The target is an ImmA/IrrE family metallo-endopeptidase from Megasphaera, or possibly one domain of it. The binding site joins the helix near its N-terminus to a stretch of loop and short helices further along the chain. The binder is a 69-residue minibinder.

Target sequence: MNIQMRKNIDRLANTIQDIYHINVPIQDMNEVVQTLGGKINFDSNVIDGKIQKSGNGFNIFLGSQDFNSSRNRFTIAHELGHLFLHMGYKIDLQRWESVNESVYNRLGFSAEESQANEFAAAFLMPAEQFLKQAEITSTDSVLDIPALAEYFHVSQLAAINRAKYLRLISW

Starting binder: KEFKEDKKEGKKQGIQSKLAMRILATLVKDAKEAYKENGQPIDELLDFLSEIFSGFDKDELLKMVEEYM

Predicted complex (target, then binder):
């Protein structure tokens, strides 16, 4: 995925947060999903997250009830990426009307999965706030990845990948 | 969609039309800046817009982009 595509996805994520008044760091992913018109459901048979159209709204299914764990927060944001980018929710009404109410399933390694990952990163860790927080927590120009991960409630791997994308550390 | 969408289902439908228009305006603004700097990204913008506005054909999207440029 090229740099301009990533920038466009990042802008989409931030525009959604702006319009729906979603503050970062997100405190409660369940409240965010409800604000966007969806519901989060526990389903012990779900290994990875999945998303399903439900009338004019949507359902996200997780295999764990801890919706605010760092893993589940990223999984939810990833499914929100599919919702807006690939299912047309609130953006492309023609595509949304054509979406089957059966579960939206994605195979790994697709371009859509890379786009959903970028959306999730930008949604949880907007560039402006990440750069500001990185500056606040840095010591002698060395990033404090654990502090960044804690501030945004994400895994350290997610924070590392975000820092690499934003050119704060080398690949 | 018209501004009337805000009245049918309250803010849900108004947000839908507002979101689409705000995304378009933001992306076109960024295309103007990138075009001034290197003249390259219009095709990448059209590809992205085609993915999220798949109900519009590329000629309609190009026309909308050109109206903002």
């Amino acid at each position: 995925m090229n740099i301009q595509m990533r920038k466009n996805i990042d802008r989409l994520a931030n525009t959604i947060q702006d319009i729906y008044h979603i503050n970062v760091p997100i405190q409660d992913m369940n409240e965010v999903v409800q604000t966007l018109g969806g519901k989060i459901n526990f389903d012990s048979n779900v290994i990875d997250g999945k998303i399903q159209k439900s009338g004019n709204g949507f359902n996200i299914f997780l295999g764990s009830q801890d919706f605010n764990s760092s893993r589940n927060r990223f999984t939810i944001a990833h499914e929100l990426g599919h919702l807006f980018l690939h299912m047309g929710y609130k953006i492309d009404l023609q595509r949304w009307e054509s979406v089957n109410e059966s579960v939206y399933n994605r195979l790994g390694f697709s371009a859509e999965e890379s786009q959903a990952n970028e959306f999730a990163a930008a949604f949880l860790m907007p560039a402006e706030q990440f750069l500001k927080q990185a500056e606040i927590t840095s010591t002698d120009s060395v990033l404090d990845i654990p502090a960044l991960a804690e501030y945004f409630h994400v895994s350290q791997l997610a924070a590392i990948n975000r820092a690499k994308y934003l050119r704060l550390i080398s690949w | 969609k018209e501004f009337k969408e805000d009245k049918k289902e309250g803010k849900k439908q108004g947000i839908q039309s507002k979101l689409a228009m705000r995304i378009l305006a933001t992306l076109v603004k960024d295309a103007k800046e990138a075009y001034k700097e290197n003249g390259q990204p219009i095709d990448e913008l059209l590809d992205f817009l085609s993915e999220i506005f798949s109900g519009f054909d590329k000629d309609e999207l190009l026309k909308m982009v050109e109206e903002y440029m």

At the outset, the binder's first helix lies against target R11, T15 and I19, its second helix meets Q4, M5, N8, I9 and L85, and the loop that follows runs along I91 and D92. Each step makes one substitution in the binder and compares the result with the current lead, the best design so far. All structures and outcomes here are predictions, and none has been checked by experiment.

## Step 1: R22M

R22, in the binder's first helix, rests against target I19. Replacing it with methionine leaves the ranking about the same, and the starting design remains the lead. M22 touches I19 too, which suggests that this contact needs the hydrocarbon part of the side chain more than its charge.

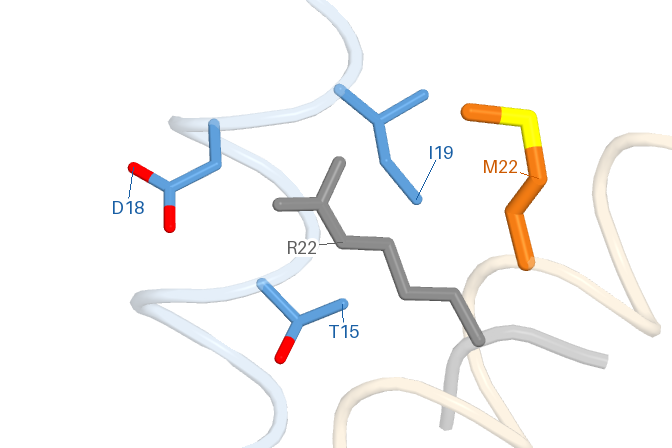
R22M beside target T15, D18 and I19, with the old side chain in gray, the new one in orange and target residues in blue. Throughout, dashed lines are the polar contacts of just the one model drawn; the discussion ignores those that don't recur across predictions.

## Step 2: K18E

K18 is also in the first helix but has no lasting contact with the target. Reversing its charge has no clear effect on predicted binding, so lysine stays. E18 finds no partner either, which probably explains the indifference.

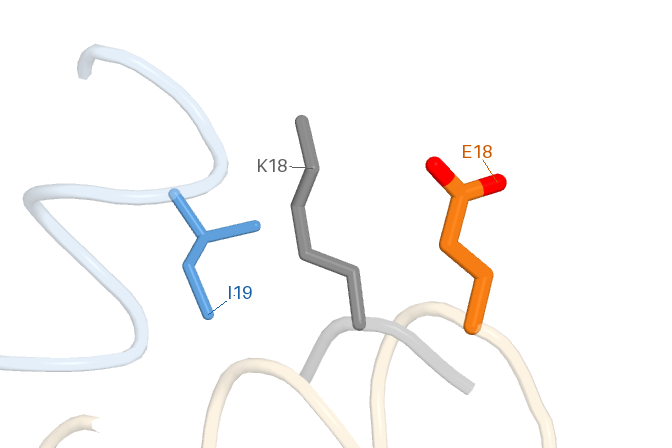
K18E, shown with target I19.

## Step 3: E51Q

In the second helix, E51 hydrogen-bonds through its backbone to target R95. The glutamine variant ranks level with the lead and is set aside. The same bond persists, as one might expect of an interaction that does not use the side chain.

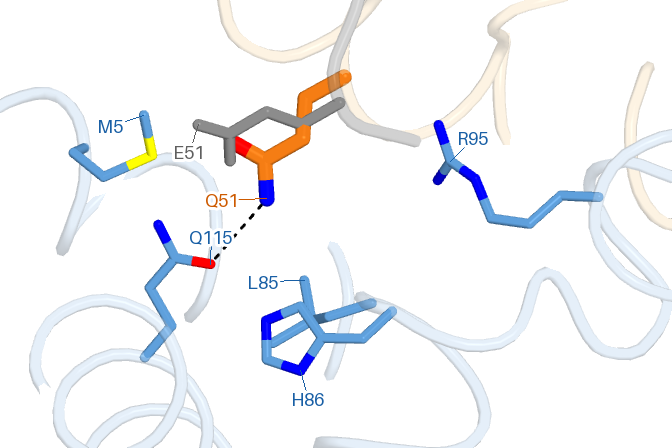
E51Q among target M5, L85, H86, R95 and Q115.

## Step 4: K12P

K12 sits in the loop before the first helix, without a steady target contact. Proline makes little difference to the ranking and is not adopted. It also stays clear of the target, and the loop seems to tolerate its more restricted backbone.

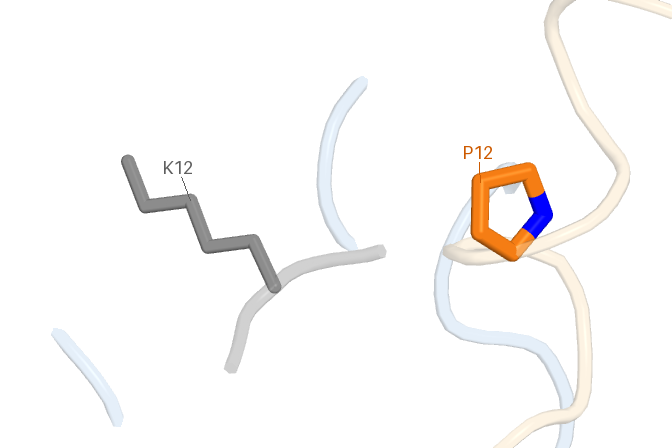
K12P, with the old binder overlaid on the new pose and no target residue near enough to draw.

## Step 5: G55T

G55, in the loop after the second helix, makes a backbone hydrogen bond to target D92. With threonine here, predicted binding is essentially unchanged, and the lead keeps glycine. T55 leans on target Q94 but loses the bond to D92, so the gain and loss may cancel.

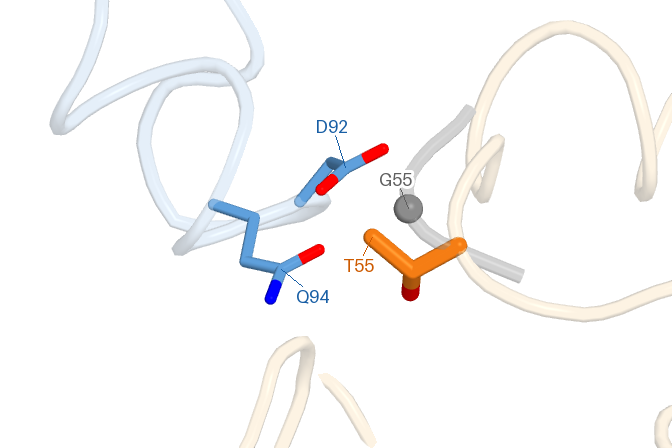
G55T next to target D92 and Q94.

## Step 6: Q40E

Q40 lies in the loop between the first two helices and makes no consistent contact with the target. Glutamate is predicted to improve binding, and this variant becomes the current lead. E40 forms salt bridges with target K7 and R11, which sit one turn apart on the same helical face. Glutamine and glutamate are nearly the same shape, so the added negative charge is the likely source of the gain.

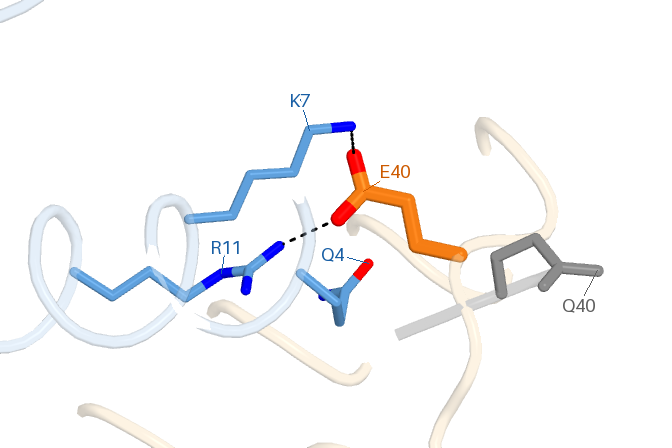
Q40E with target Q4, K7 and R11, the old binder overlaid on the new pose.

## Step 7: I23K

In the current lead, I23 of the first helix is in contact with target I19. The lysine variant ranks far worse and is discarded. It yields no reliable bound structure, so its contacts cannot be read. A plausible cause is that lysine brings a charge into a largely nonpolar patch, where losing its surrounding water is costly.

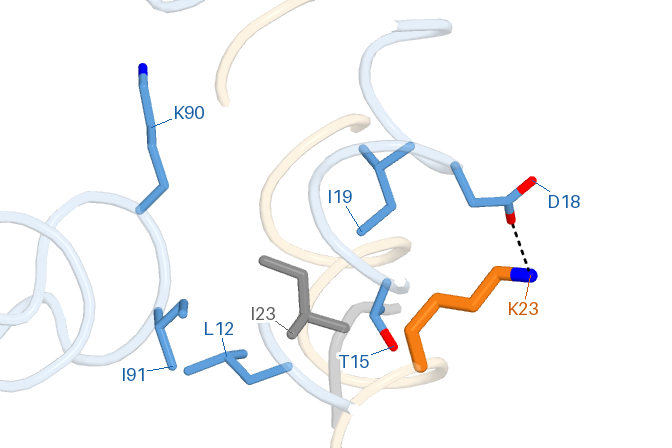
I23K amid target L12, T15, D18, I19, K90 and I91.

## Step 8: G55S

Position 55 still holds glycine, with its backbone bond to target D92. Serine ranks better and joins E40 in the lead. S55 keeps the backbone bond, adds side-chain hydrogen bonds to target D92 and Q94, and lies against Q94. Elsewhere, binder I23 picks up a contact with target I91. Threonine also offers a hydroxyl but brought no gain, perhaps because its extra methyl group prevents the loop from holding the same geometry against D92.

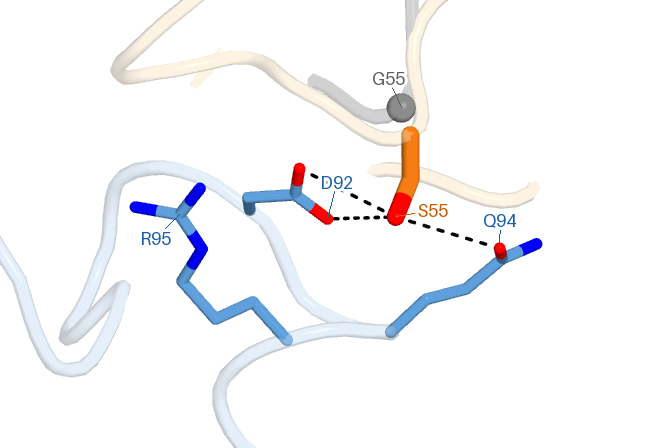
G55S with target D92, Q94 and R95.

## Step 9: Y68A

Y68, in the third helix, does not engage the target. Cutting it back to alanine leaves the ranking much as it was, and tyrosine is retained. A68 makes no contact either, so this position appears to lie outside the interface.

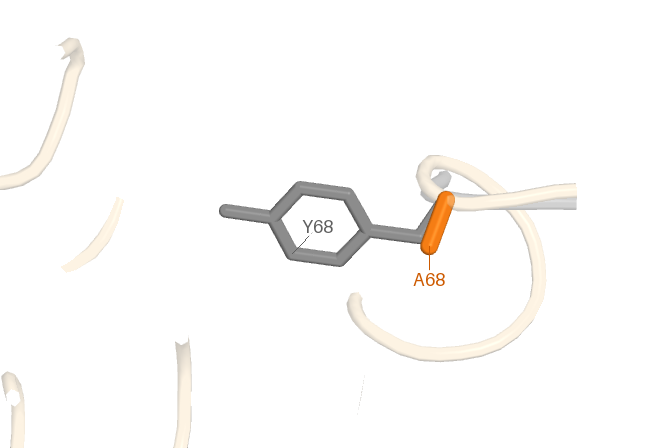
Y68A, with no target residue close enough to show.

## Step 10: L27F

L27, in the first helix, sits against target R11 and L12. The change to phenylalanine is predicted to improve binding and is carried forward. F27 keeps these contacts and also reaches target N8, while binder F48 gains contact with target L12 and loses it with L85. The broader ring probably fills the space along the target helix more completely, though the adjustment at F48 may contribute.

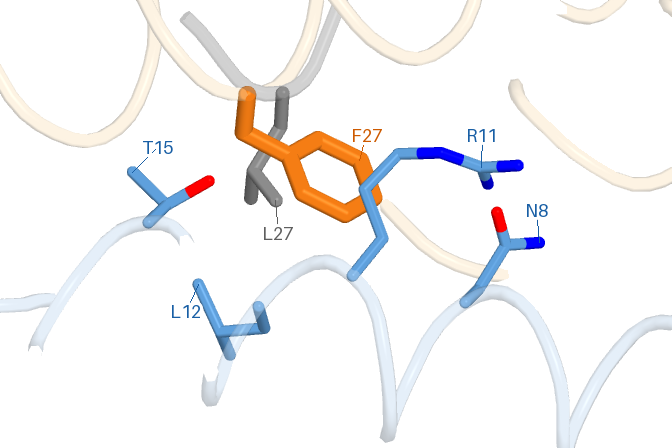
L27F against target N8, R11, L12 and T15.

## Step 11: I52V

At the end of the second helix, I52 touches target L85. Valine ranks about equally, so the lead is unchanged. V52 still reaches L85, suggesting that a slightly shorter branched side chain is enough.

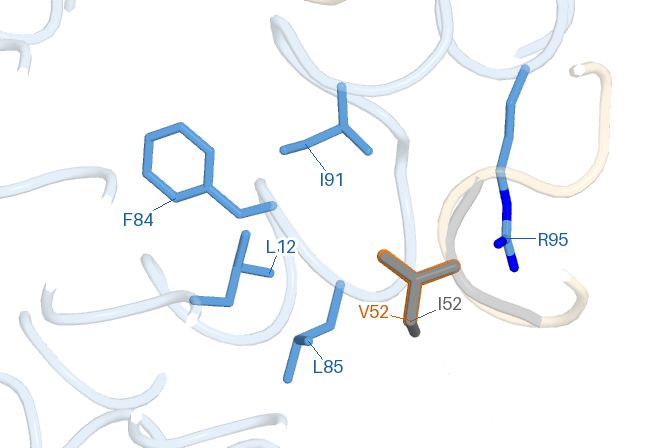
I52V near target L12, F84, L85, I91 and R95.

## Step 12: K12P

This substitution is now made in the lead carrying E40, S55 and F27, where loop residue K12 still has no steady target partner. Once again the ranking holds level, and lysine stays. P12 remains off the interface, apparently unaffected by the changes elsewhere.

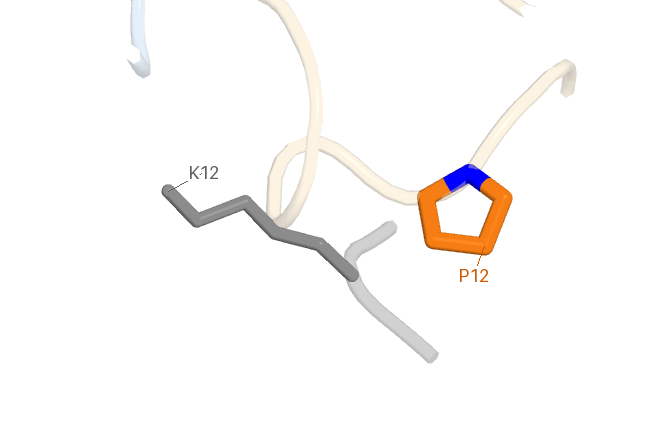
K12P, with the old binder superposed on the new pose and no target residue within drawing range.

## Step 13: T26V

T26, in the first helix, lies against target T15. Valine neither helps nor hurts predicted binding appreciably, and it is not kept. V26 has nearly the same shape and makes the same contact, so threonine's hydroxyl seems to matter little here.

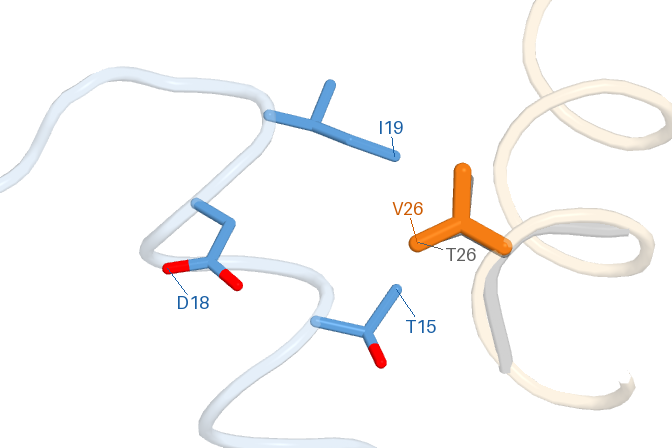
T26V beside target T15, D18 and I19.

## Step 14: E9T

E9 belongs to the binder's N-terminal loop and has no persistent target contact. The threonine variant ranks alongside the lead without replacing it. T9 is equally uninvolved, so removing the charge probably costs the interface nothing.

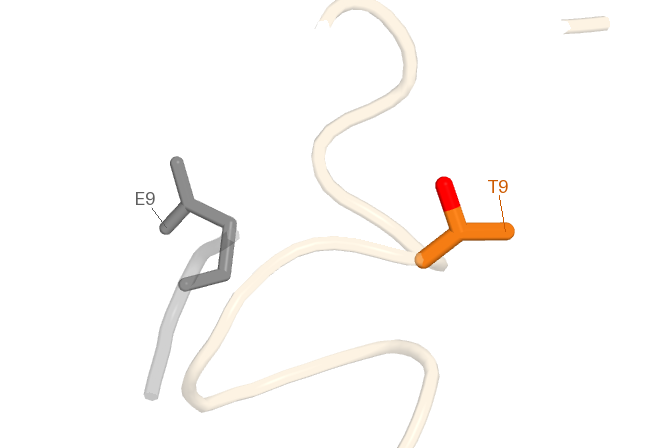
E9T, with the old binder overlaid on the new pose and no target residue near enough to appear.

## Step 15: F48Q

From the second helix, F48 presses against target M5, N8, I9 and L12. Glutamine is predicted to impair binding severely, and phenylalanine stays. No dependable pose emerges for the variant. The ring covers a mostly hydrophobic surface, and a smaller, polar amide probably cannot replace that packing.

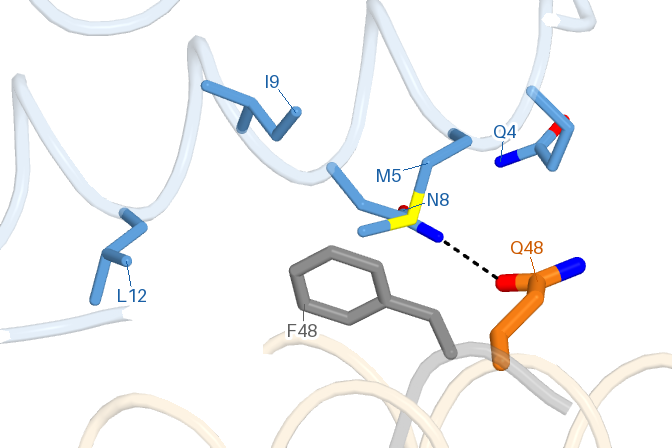
F48Q with target Q4, M5, N8, I9 and L12.

## Step 16: L19E

Binder L19, early in the first helix, rests on target K90. With glutamate the design ranks about the same, and the lead retains leucine. E19 preserves the packing and adds a salt bridge to K90. The new ion pair may only just repay the loss of leucine's hydrophobic surface. Compared with Q40E, this shows that a salt bridge does not guarantee a better ranking.

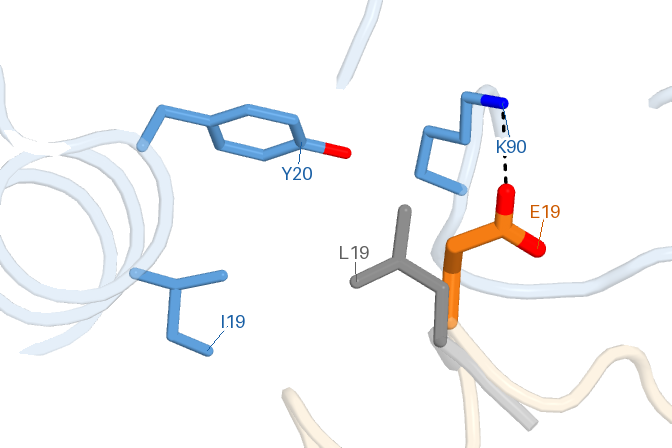
L19E near target I19, Y20 and K90.

## Step 17: Q16W

Q16, in the loop just before the first helix, hydrogen-bonds to the backbone of target L93. Tryptophan ranks worse and is dropped. W16 spreads over target Y89, K90, L93 and W96, and binder I52 gains contact with target I91, but the hydrogen bond is gone. That well-placed polar link may be worth more than the extra packing, or the bulky ring may fit awkwardly.

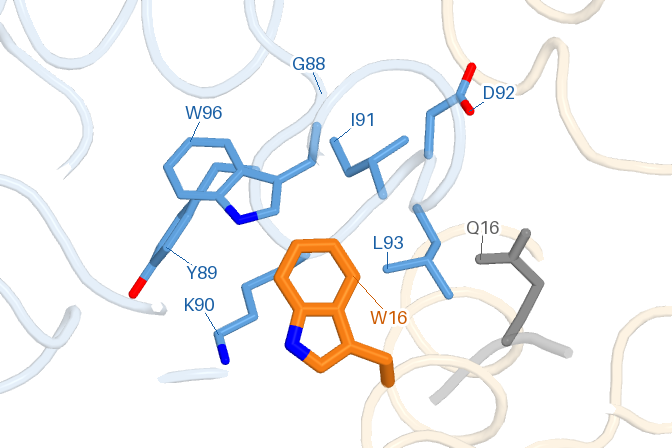
Q16W with target G88, Y89, K90, I91, D92, L93 and W96, the old binder overlaid on the new pose.

## Step 18: D30L

D30, in the first helix, lies against target R11. Leucine brings no clear change in predicted binding and is not taken forward. L30 also touches R11, and binder I23 gains a contact with target I16. Despite its charge, D30 was packing against the arginine without a steady salt bridge, which may be why a nonpolar residue can stand in.

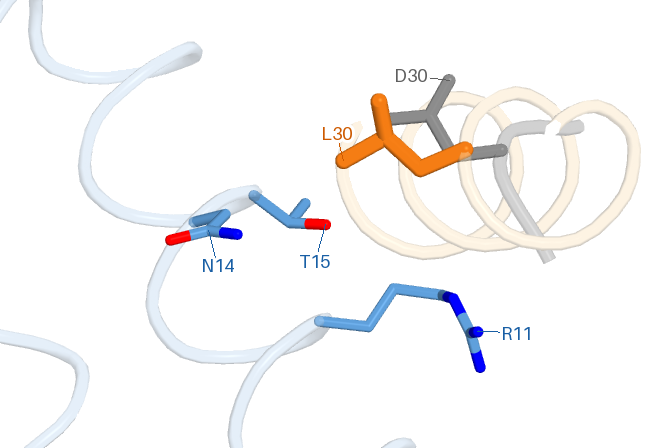
D30L beside target R11, N14 and T15.

## Step 19: F53R

F53, in the loop after the second helix, sits on target I91. The arginine variant ranks far worse, so the lead keeps phenylalanine. R53 touches target I91 and D92 and hydrogen-bonds to the I91 backbone. Binder E40 gains a hydrogen bond to target Q4, and binder I52 shifts from target L85 to I91. Meanwhile, binder Q16 loses its bond to target L93, and binder F48 loses contact with target L12. These scattered changes suggest that the ring helps seat the whole binder, a role that arginine's new contacts do not replace.

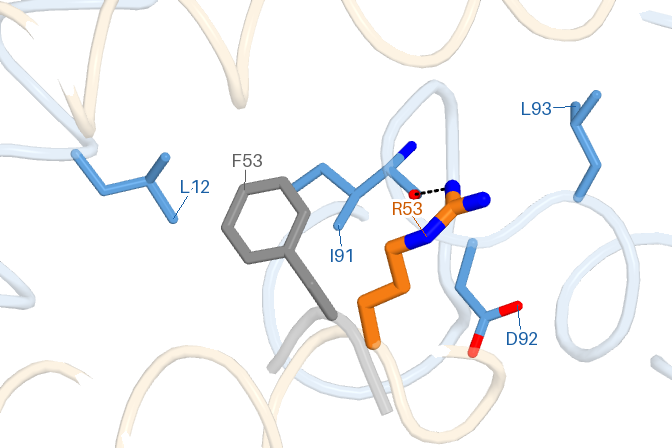
F53R among target L12, I91, D92 and L93.

## What this target wants

The best design overall carries L27F, Q40E and G55S. It ranks far better than the starting binder, and its interface is predicted with confidence.

Final binder: KEFKEDKKEGKKQGIQSKLAMRILATFVKDAKEAYKENGEPIDELLDFLSEIFSSFDKDELLKMVEEYM

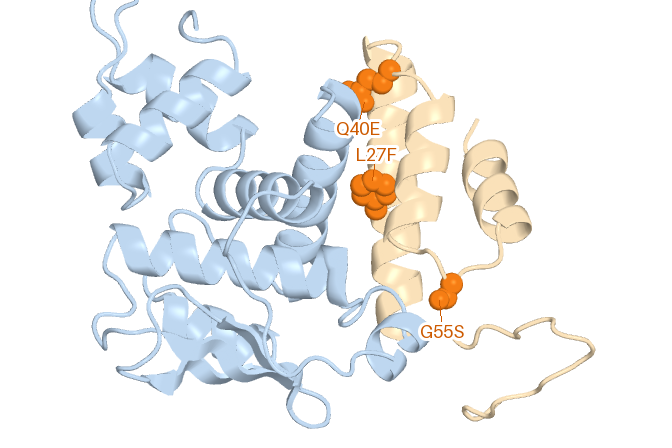
The final complex, with the target in pale blue, the binder in pale orange and the side chains that differ from the start as orange spheres.

The predictions favor a hydrophobic center built from binder I23 against target I19, K90 and I91, binder F48 over target M5, N8, I9 and L12, and binder F53 on target I91. Beside these, position 27 does better with an aromatic ring than with leucine, spanning target N8, R11 and L12.

Around that center, they favor specific polar partners: an acidic side chain at binder position 40 for target K7 and R11, a small, unbranched hydroxyl side chain at 55 for target D92, and glutamine at 16 for the backbone of target L93. Binder S54 adds hydrogen bonds to target D92 and R95, although it was never varied.

Binder positions 19, 22, 26, 30, 51 and 52 touch the target but tolerate the replacements tried, and changes away from the interface bring no predicted gain. The substitutions to avoid are those that put charged or polar side chains at 23, 48 or 53, or that trade the hydrogen bond at 16 for aromatic bulk.